Designing a helical minibinder against endoribonuclease YbeY

How does a small helical protein hold on to a surface that is greasy in one place and charged, with both signs, right beside it? That is the problem posed by this site on endoribonuclease YbeY from Planctomycetota. Aromatic rings and a methionine lie among aspartates, a glutamate and several arginines. Covering the nonpolar groups also takes water away from their charged neighbours, and a binder has to make up for that cost.

The target sequence is: MPTLMNRDDATSDDDSSGGEPSEPPQPVPASEAVPVDVIDRTRQLRADECAFIQDGLIRLLGELQAACDRCVIEVVDDRRMSLLHGRWMNDPTPTDVLTFPMSAPDQPIDVDIAICLPEAERRSQELGHDRLRELLLYGLHGILHALGHDDHEPADYVRMHAEEDRLLEKIGLGGVFDSETPHQEGPRS

Our starting design is a minibinder of 66 residues: MSEAERQRIIARIYQLQELLETANSRIADIEYNEDDSPDAVAQYATYEVKAAALKAEIERLERMLQ

The two are predicted to dock like this:
Amino acid sequence: MPTLMNRDDATSDDDSSGGEPSEPPQPVPASEAVPVDVIDRTRQLRADECAFIQDGLIRLLGELQAACDRCVIEVVDDRRMSLLHGRWMNDPTPTDVLTFPMSAPDQPIDVDIAICLPEAERRSQELGHDRLRELLLYGLHGILHALGHDDHEPADYVRMHAEEDRLLEKIGLGGVFDSETPHQEGPRS
Amino acid sequence: MSEAERQRIIARIYQLQELLETANSRIADIEYNEDDSPDAVAQYATYEVKAAALKAEIERLERMLQ
């Protein structure tokens, strides 16, 4: 139906724009204007809550000095997380985060990250902090995985969590991981 | 080419094949959910471009192996 927006732009007899003065806006190579998208499939988050996650991850990418072409955060419920986990990992148990990298670690980040809102709510209640802080942690975890961090071995797991805490402190969200209350780390394994 | 170079190319092909499988899986997820929202349409197009680029690079590397 949209036949083309204005092929009748035949006024090209003049120059390119109506003004001979070129546009003052400078073409900033804003490769650092990283396209972090948050897609809330639960419809439970307000727009300002989605923006909090987006802005936080943009800041974290900056602290990591990570080039990023695309990062899509999909906020999902337990049912969808279990479906994704089962189809993707042949393990239908719910988990907190799933990472779908489409870039090698030596390339700019191109990744989808699914994060589970109900899991974040359960964990934040156990730890006594904000569910948005927890969701941001899940997104950061996926970003670190896309950068080649590994958490298969216990030492790698501890190192990765220490890095996550350090980074969150740098953007003003420190202290969550070191609460006096023990909590389950990573997926519900 | 040296054996070391050959092995690096083979390893890279496997890495790219995993990324291609991921892109194709994300396409399949959109199709399964029948999501035709503007965000999903844009994501679908992005994944198709990515899959095509990955496939092209794999083919280029395979040609280097003869």
């Amino acid at each position: 139906m949209p036949t083309l927006m204005n092929r009748d732009d035949a006024t090209s007899d003049d120059d390119s724009s109506g003004g001979e003065p070129s546009e003052p806006p400078q073409p900033v190579p804003a490769s650092e204007a990283v396209p972090v998208d948050v897609i809330d499939r639960t419809r439970q988050l307000r727009a300002d809550e989605c923006a909090f996650i987006q802005d936080g991850l943009i800041r974290l990418l900056g602290e990591l000095q990570a080039a990023c072409d695309r990062c899509v955060i999909e906020v999902v419920d337990d049912r969808r997380m279990s479906l994704l986990h089962g189809r993707w990992m042949n393990d239908p148990t719910p988990t907190d985060v799933l990472t779908f990298p489409m870039s090698a670690p030596d390339q700019p980040i191109d990744v989808d990250i699914a994060i589970c809102l109900p899991e974040a709510e359960r964990r934040s209640q156990e730890l006594g902090h904000d569910r948005l802080r927890e969701l941001l942690l899940y997104g950061l975890h996926g970003i670190l995985h896309a950068l080649g961090h590994d958490d298969h071995e216990p030492a790698d797991y501890v190192r990765m969590h220490a890095e996550e805490d350090r980074l969150l402190e740098k953007i003003g969200l420190g202290g969550v991981f070191d609460s006096e209350t023990p909590h389950q780390e990573g997926p519900r394994s | 080419m040296s054996e070391a170079e050959r092995q690096r190319i083979i390893a890279r092909i496997y890495q790219l094949q995993e990324l291609l499988e991921t892109a194709n899986s994300r396409i399949a997820d959109i199709e399964y959910n029948e999501d035709d929202s503007p965000d999903a349409v844009a994501q679908y197009a992005t994944y198709e471009v990515k899959a095509a680029a990955l496939k092209a690079e794999i083919e280029r590397l395979e040609r280097m192996l003869q």

Every structure and outcome here is a computed prediction, unconfirmed by experiment. Each mutant is made from the best design so far and compared with it, and all replacements are in the binder.

We begin with T22E + R26Q + D39S. On the binder's first helix, Thr22 rests against the target's Phe100, Pro101 and Met102. Arg26, a turn along, forms salt bridges with the target's Glu74 and Asp112, lies against Phe100 and sits close to the like charge of Arg80. The binder's Asp39, on the second helix, has no consistent partner. Predicted binding is far weaker, and the mutant cannot be placed reliably on the target. Losing the arginine's salt bridges is a plausible cause, but with three replacements we cannot assign the blame.

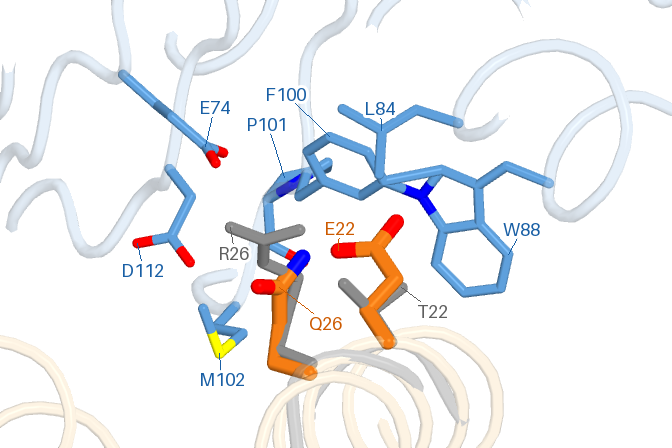
R26Q and T22E are laid onto the earlier pose near the target's Glu74, Phe100, Met102 and Asp112, with old side chains gray, new ones orange and target residues blue. Throughout, dashed lines are the polar contacts of just the one model drawn; some don't hold up in repeat predictions, and the text doesn't count them.

Now take R26E alone, which reverses the charge of the binder residue paired with the target's Glu74 and Asp112. Computed binding goes down sharply, and no dependable arrangement of the complex emerges. The likely reason is that a carboxylate would face acidic side chains, turning attraction into repulsion. Any benefit from the target's nearby Arg80 evidently falls short.

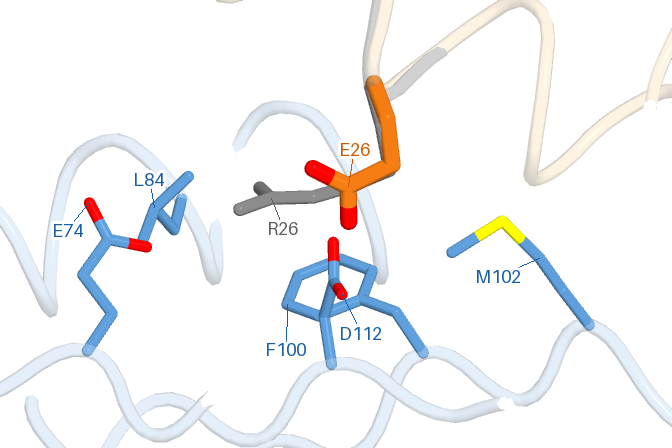
R26E is overlaid on the earlier pose beside the target's Glu74, Phe100 and Asp112.

The next mutant is D29S + Y32Q + Q43T. Asp29, on the binder's first helix, pairs with the target's Arg80 and Arg87. The binder's Tyr32 only grazes Arg87, and its Gln43, on the second helix, brushes the target's Ile39 and Val72. This mutant ranks far lower, and its position on the target is uncertain. Serine cannot supply the aspartate's charge, which may matter, although the other replacements could contribute.

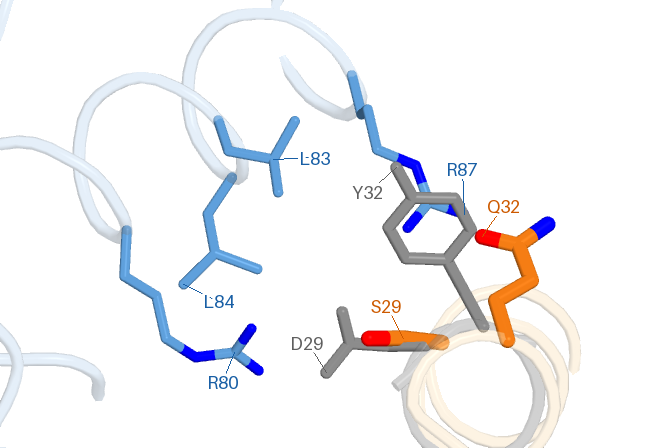
D29S and Y32Q are superimposed on the earlier pose near the target's Arg80, Leu84 and Arg87.

K50I takes us along the second helix. There Lys50 forms a salt bridge with the target's Asp110, lies against Met102 and donates a hydrogen bond to that methionine's backbone. Predicted binding is much weaker, with no trustworthy pose to inspect. Isoleucine offers nonpolar surface but has neither lysine's reach nor its charged tip, so the loss of the polar contacts is a reasonable explanation.

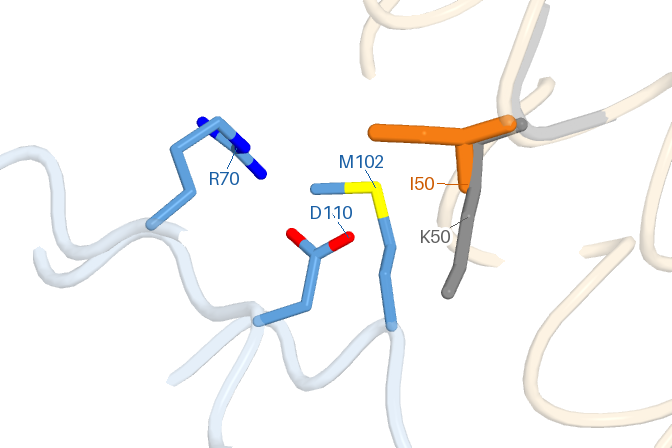
K50I is laid onto the earlier pose with the target's Arg70, Met102 and Asp110.

E21V + R26S + A28Y changes three positions on the first helix. Glu21 makes no lasting contact, Arg26 pairs with the target's Glu74 and Asp112, and the binder's Ala28 just reaches the target's Arg87. Computed binding goes down a long way, and the complex is poorly defined. The replacements cannot be separated, but glutamine, glutamate and serine at position 26 have now all accompanied large losses, which suggests that the acidic patch needs a positive partner.

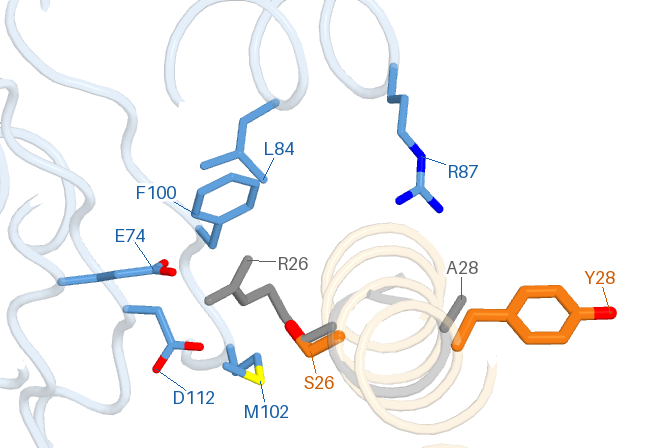
R26S and A28Y are overlaid on the earlier pose near the target's Glu74, Arg87, Phe100 and Asp112.

Still working from the starting design, we come to V49R. Val49 sits on the second helix and has no regular contact with the target. Predicted binding is far stronger, and this becomes the best design so far. The new arginine finds no regular partner either. The binder does shift on the target, however, and its Ala28 now rests against the target's Trp88. An effect on overall charge or on the helix itself is conceivable, but direct contacts at position 49 do not explain the gain.

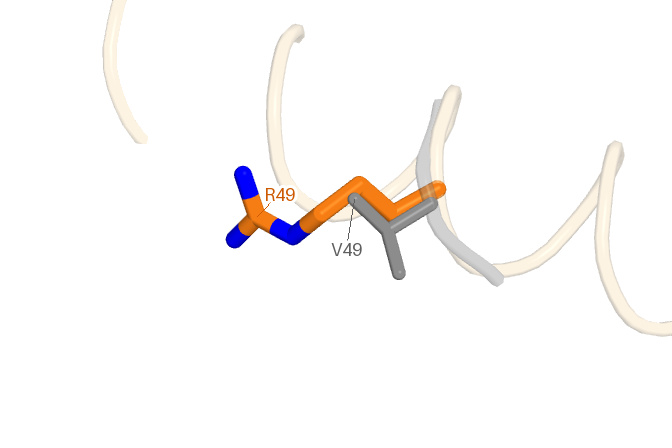
V49R is shown in close-up, with no target residue near enough to be drawn.

With Arg49 carried forward, consider S25M. Ser25, on the first helix, lies against the target's Trp88. The mutant ranks about the same, so serine stays. Methionine lies against the same tryptophan, which suggests that there is room for a longer side chain here but little reward for it.

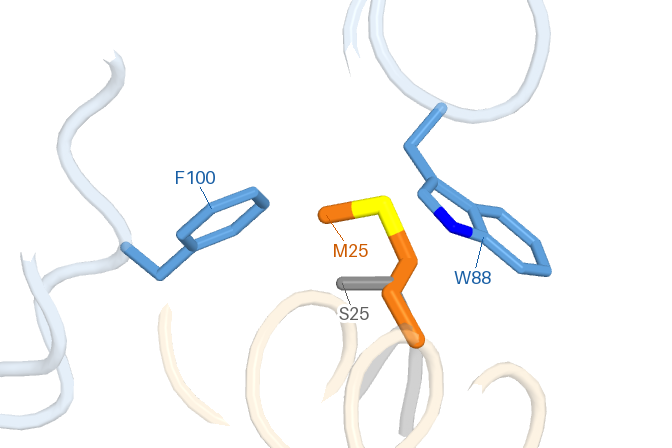
S25M appears beside the target's Trp88 and Phe100.

Q43E exchanges an amide for a carboxylate of nearly the same shape. In the best design so far, Gln43 makes a hydrogen bond to the target's Arg41. Computed binding goes down steeply, and the prediction settles on no reliable pose. We might have expected a salt bridge with Arg41, but the target's Glu74 and Asp112 are also in the neighbourhood and may repel the added charge.

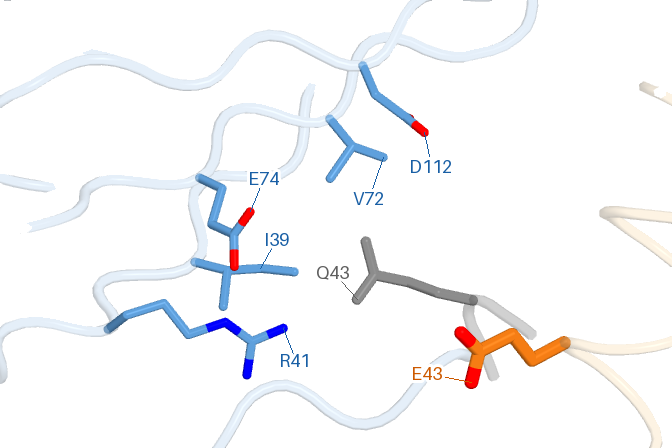
Q43E is shown among the target's Ile39, Arg41, Val72, Glu74 and Asp112.

T22N returns to the binder threonine that touches the target's Phe100, Pro101 and Met102. Predicted binding is essentially unchanged, and threonine is kept. Asparagine still touches Phe100 and Pro101 and adds a hydrogen bond to the Pro101 backbone, while giving up Met102. Elsewhere, the binder's Arg26 picks up contact with Met102, and its Asp39 loses a contact it had acquired with the target's Ile39. These gains and losses seem to cancel.

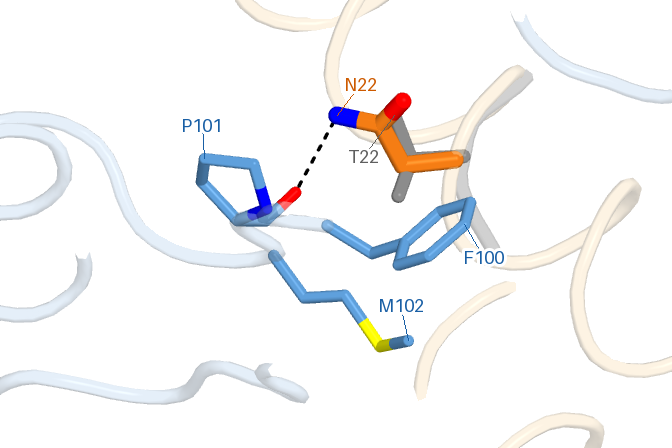
T22N is shown against the target's Phe100, Pro101 and Met102.

One position along is A23Q, where the binder's Ala23 presents its methyl group to the target's Met102. The mutant ranks much lower and has no convincing placement. Glutamine is probably too large or too polar for a spot where the helix comes so close to the methionine.

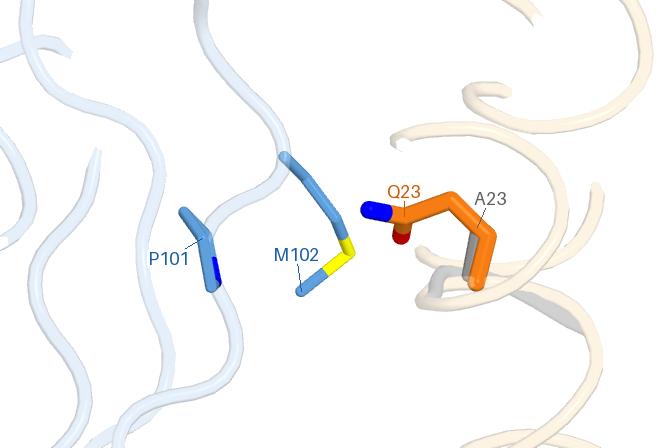
A23Q is superimposed on the earlier pose next to the target's Pro101 and Met102.

Next is D29Q. In the current pose, the binder's Asp29 forms a salt bridge with the target's Arg80 and touches Trp88. Predicted binding is far weaker, and the new contacts are too uncertain to read. Glutamine, like the serine we saw here earlier, is neutral, so both results fit a need for negative charge opposite Arg80.

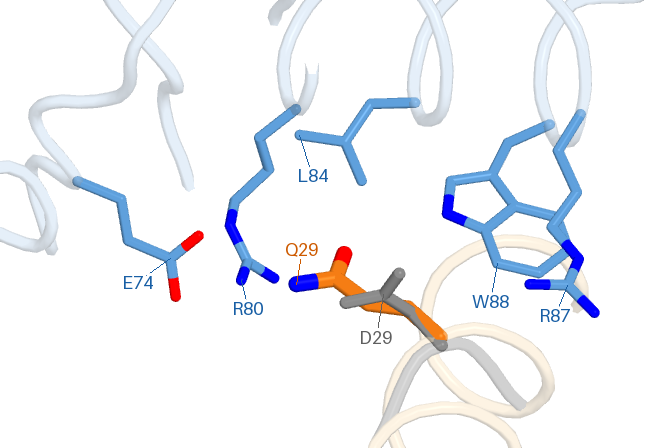
D29Q is shown near the target's Arg80, Arg87 and Trp88.

L19I + R26E + K50M involves both helices. The binder's Leu19 lies along the target's loop at Met102, Ser103 and Ala104. Its Arg26 pairs with the target's Glu74 and Asp112, and its Lys50 engages the target's Met102 and Asp110. Computed binding goes down heavily, leaving no well-defined complex. R26E was very costly alone in the starting design and could suffice here, so we learn little about the other two replacements.

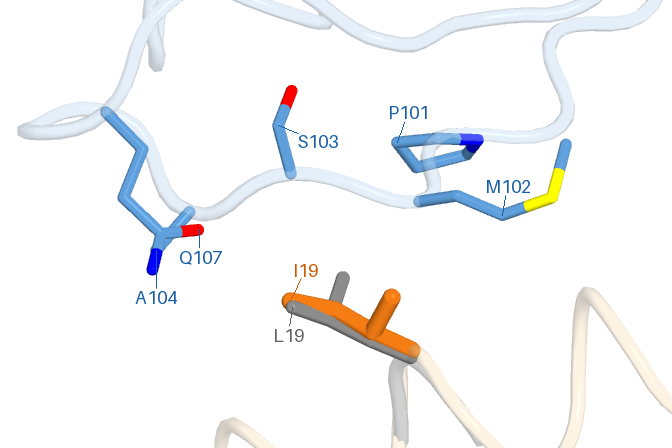
L19I is laid onto the earlier pose along the target's Met102, Ser103 and Ala104.

K50E reverses the charge of the binder lysine that pairs with the target's Asp110 and bonds to the Met102 backbone. This mutant ranks far lower, and how it would sit is unresolved. Glutamate cannot donate that hydrogen bond and would probably repel Asp110. Taken with isoleucine, it points to the lysine's positive tip as the important feature.

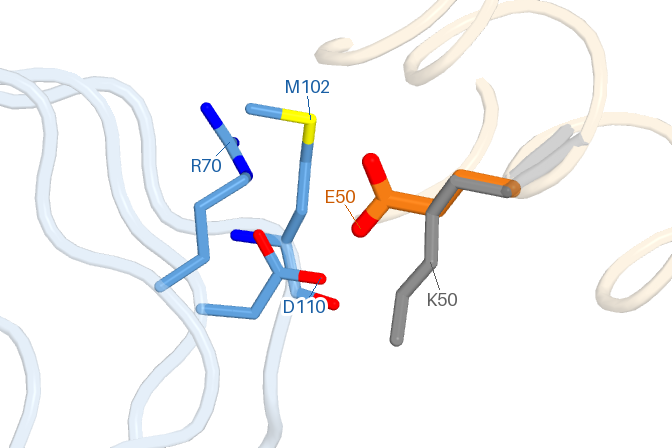
K50E is overlaid on the earlier pose beside the target's Arg70, Met102 and Asp110.

In L19H + Y32F + Q43H, each old residue has a partner. Leu19 covers the target's loop from Met102 to Ala104, Tyr32 now leans on the target's Arg87, and Gln43 bonds to the target's Arg41. Predicted binding is much weaker, and no reliable geometry comes out. A polar ring may fit the loop less well than leucine, but the missing tyrosine hydroxyl or the histidine at position 43 could also be responsible.

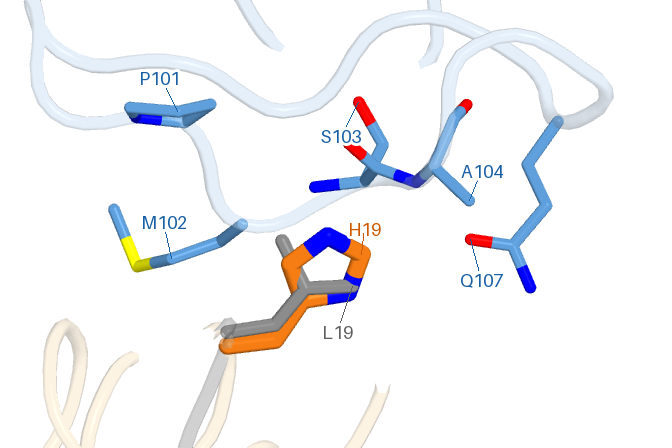
L19H is superimposed on the earlier pose near the target's Pro101, Met102, Ser103 and Ala104.

Now consider E18D + D36T + T46R. Neither Glu18, on the first helix, nor Asp36, in the binder's loop, keeps a contact with the target. Thr46, on the second helix, touches the target's Arg70. Computed binding goes up, and all three replacements pass into the best design so far. Arg46 still lies against Arg70, despite their like charges, and forms salt bridges with the target's Asp110 and Asp112. The binder's Asp18 and Thr36 remain without partners. The new salt bridges are a plausible source of the gain, although no mutant tests T46R alone.

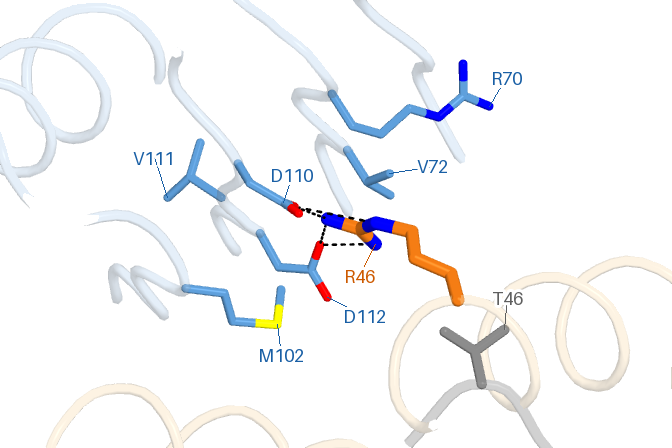
T46R is shown with the target's Arg70, Met102, Asp110 and Asp112.

Next door is Y47R. The binder's Tyr47 lies against the target's Met102 and Asp112 and makes a hydrogen bond to that aspartate. Predicted binding is weaker, so tyrosine stays. Arginine does form a salt bridge with Asp112, but the contact with Met102 is gone. With the binder's Arg26 and Arg46 already paired to that aspartate, another positive charge is probably worth less than the ring it displaces.

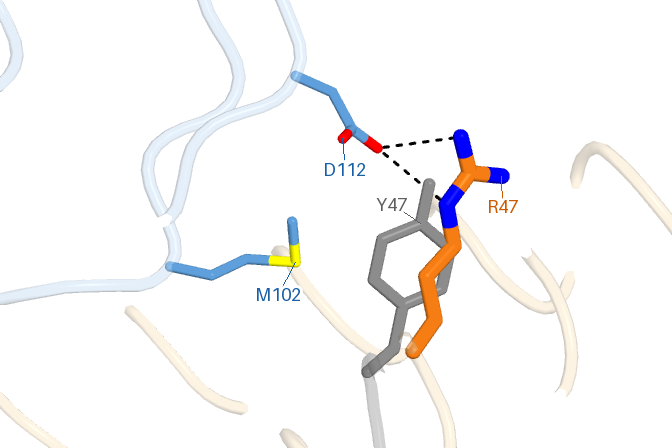
Y47R appears beside the target's Met102 and Asp112.

The best design overall is therefore E18D + D36T + T46R + V49R. It ranks far higher than the start, and its interface is predicted with confidence.

Its sequence is: MSEAERQRIIARIYQLQDLLETANSRIADIEYNEDTSPDAVAQYARYERKAAALKAEIERLERMLQ

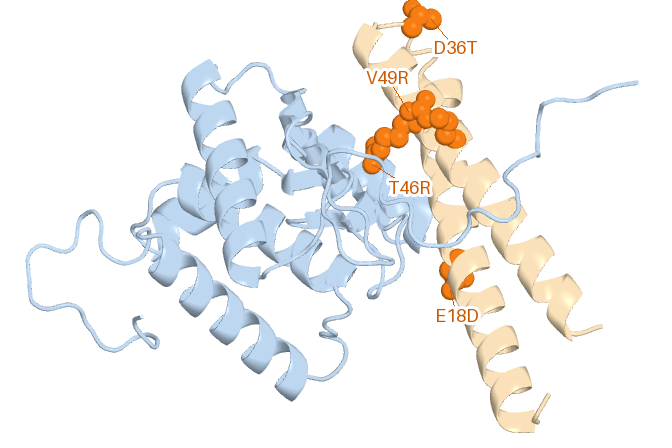
The whole final complex is shown with the target pale blue, the binder pale orange and the side chains that differ from the start as orange spheres.

So what does this target want from a binder? The predictions favor a snug cover over the target's Phe100, Pro101 and Met102, supplied by the binder's Leu19, Thr22, Ala23 and Tyr47. They prefer the small alanine to glutamine at position 23 and the tyrosine ring to arginine at 47. Leucine at 19 follows the target's loop, though it is never tested alone. There is some freedom at 22, which accepts asparagine, and at 25, which accepts methionine against the target's Trp88.

Around that cover, the predictions favor charges matched to their surroundings. That means long, positive side chains facing the target's Glu74, Asp110 and Asp112: arginine at binder position 26, lysine at 50 and probably arginine at 46. It also means aspartate at 29, facing the target's Arg80. Arginine at 49 is strongly favored too, for reasons the contacts leave open. The replacements to avoid, on these predictions, are those that remove or reverse the charge at 26, 29 or 50, put an acid at 43, or crowd or uncover the target's Met102.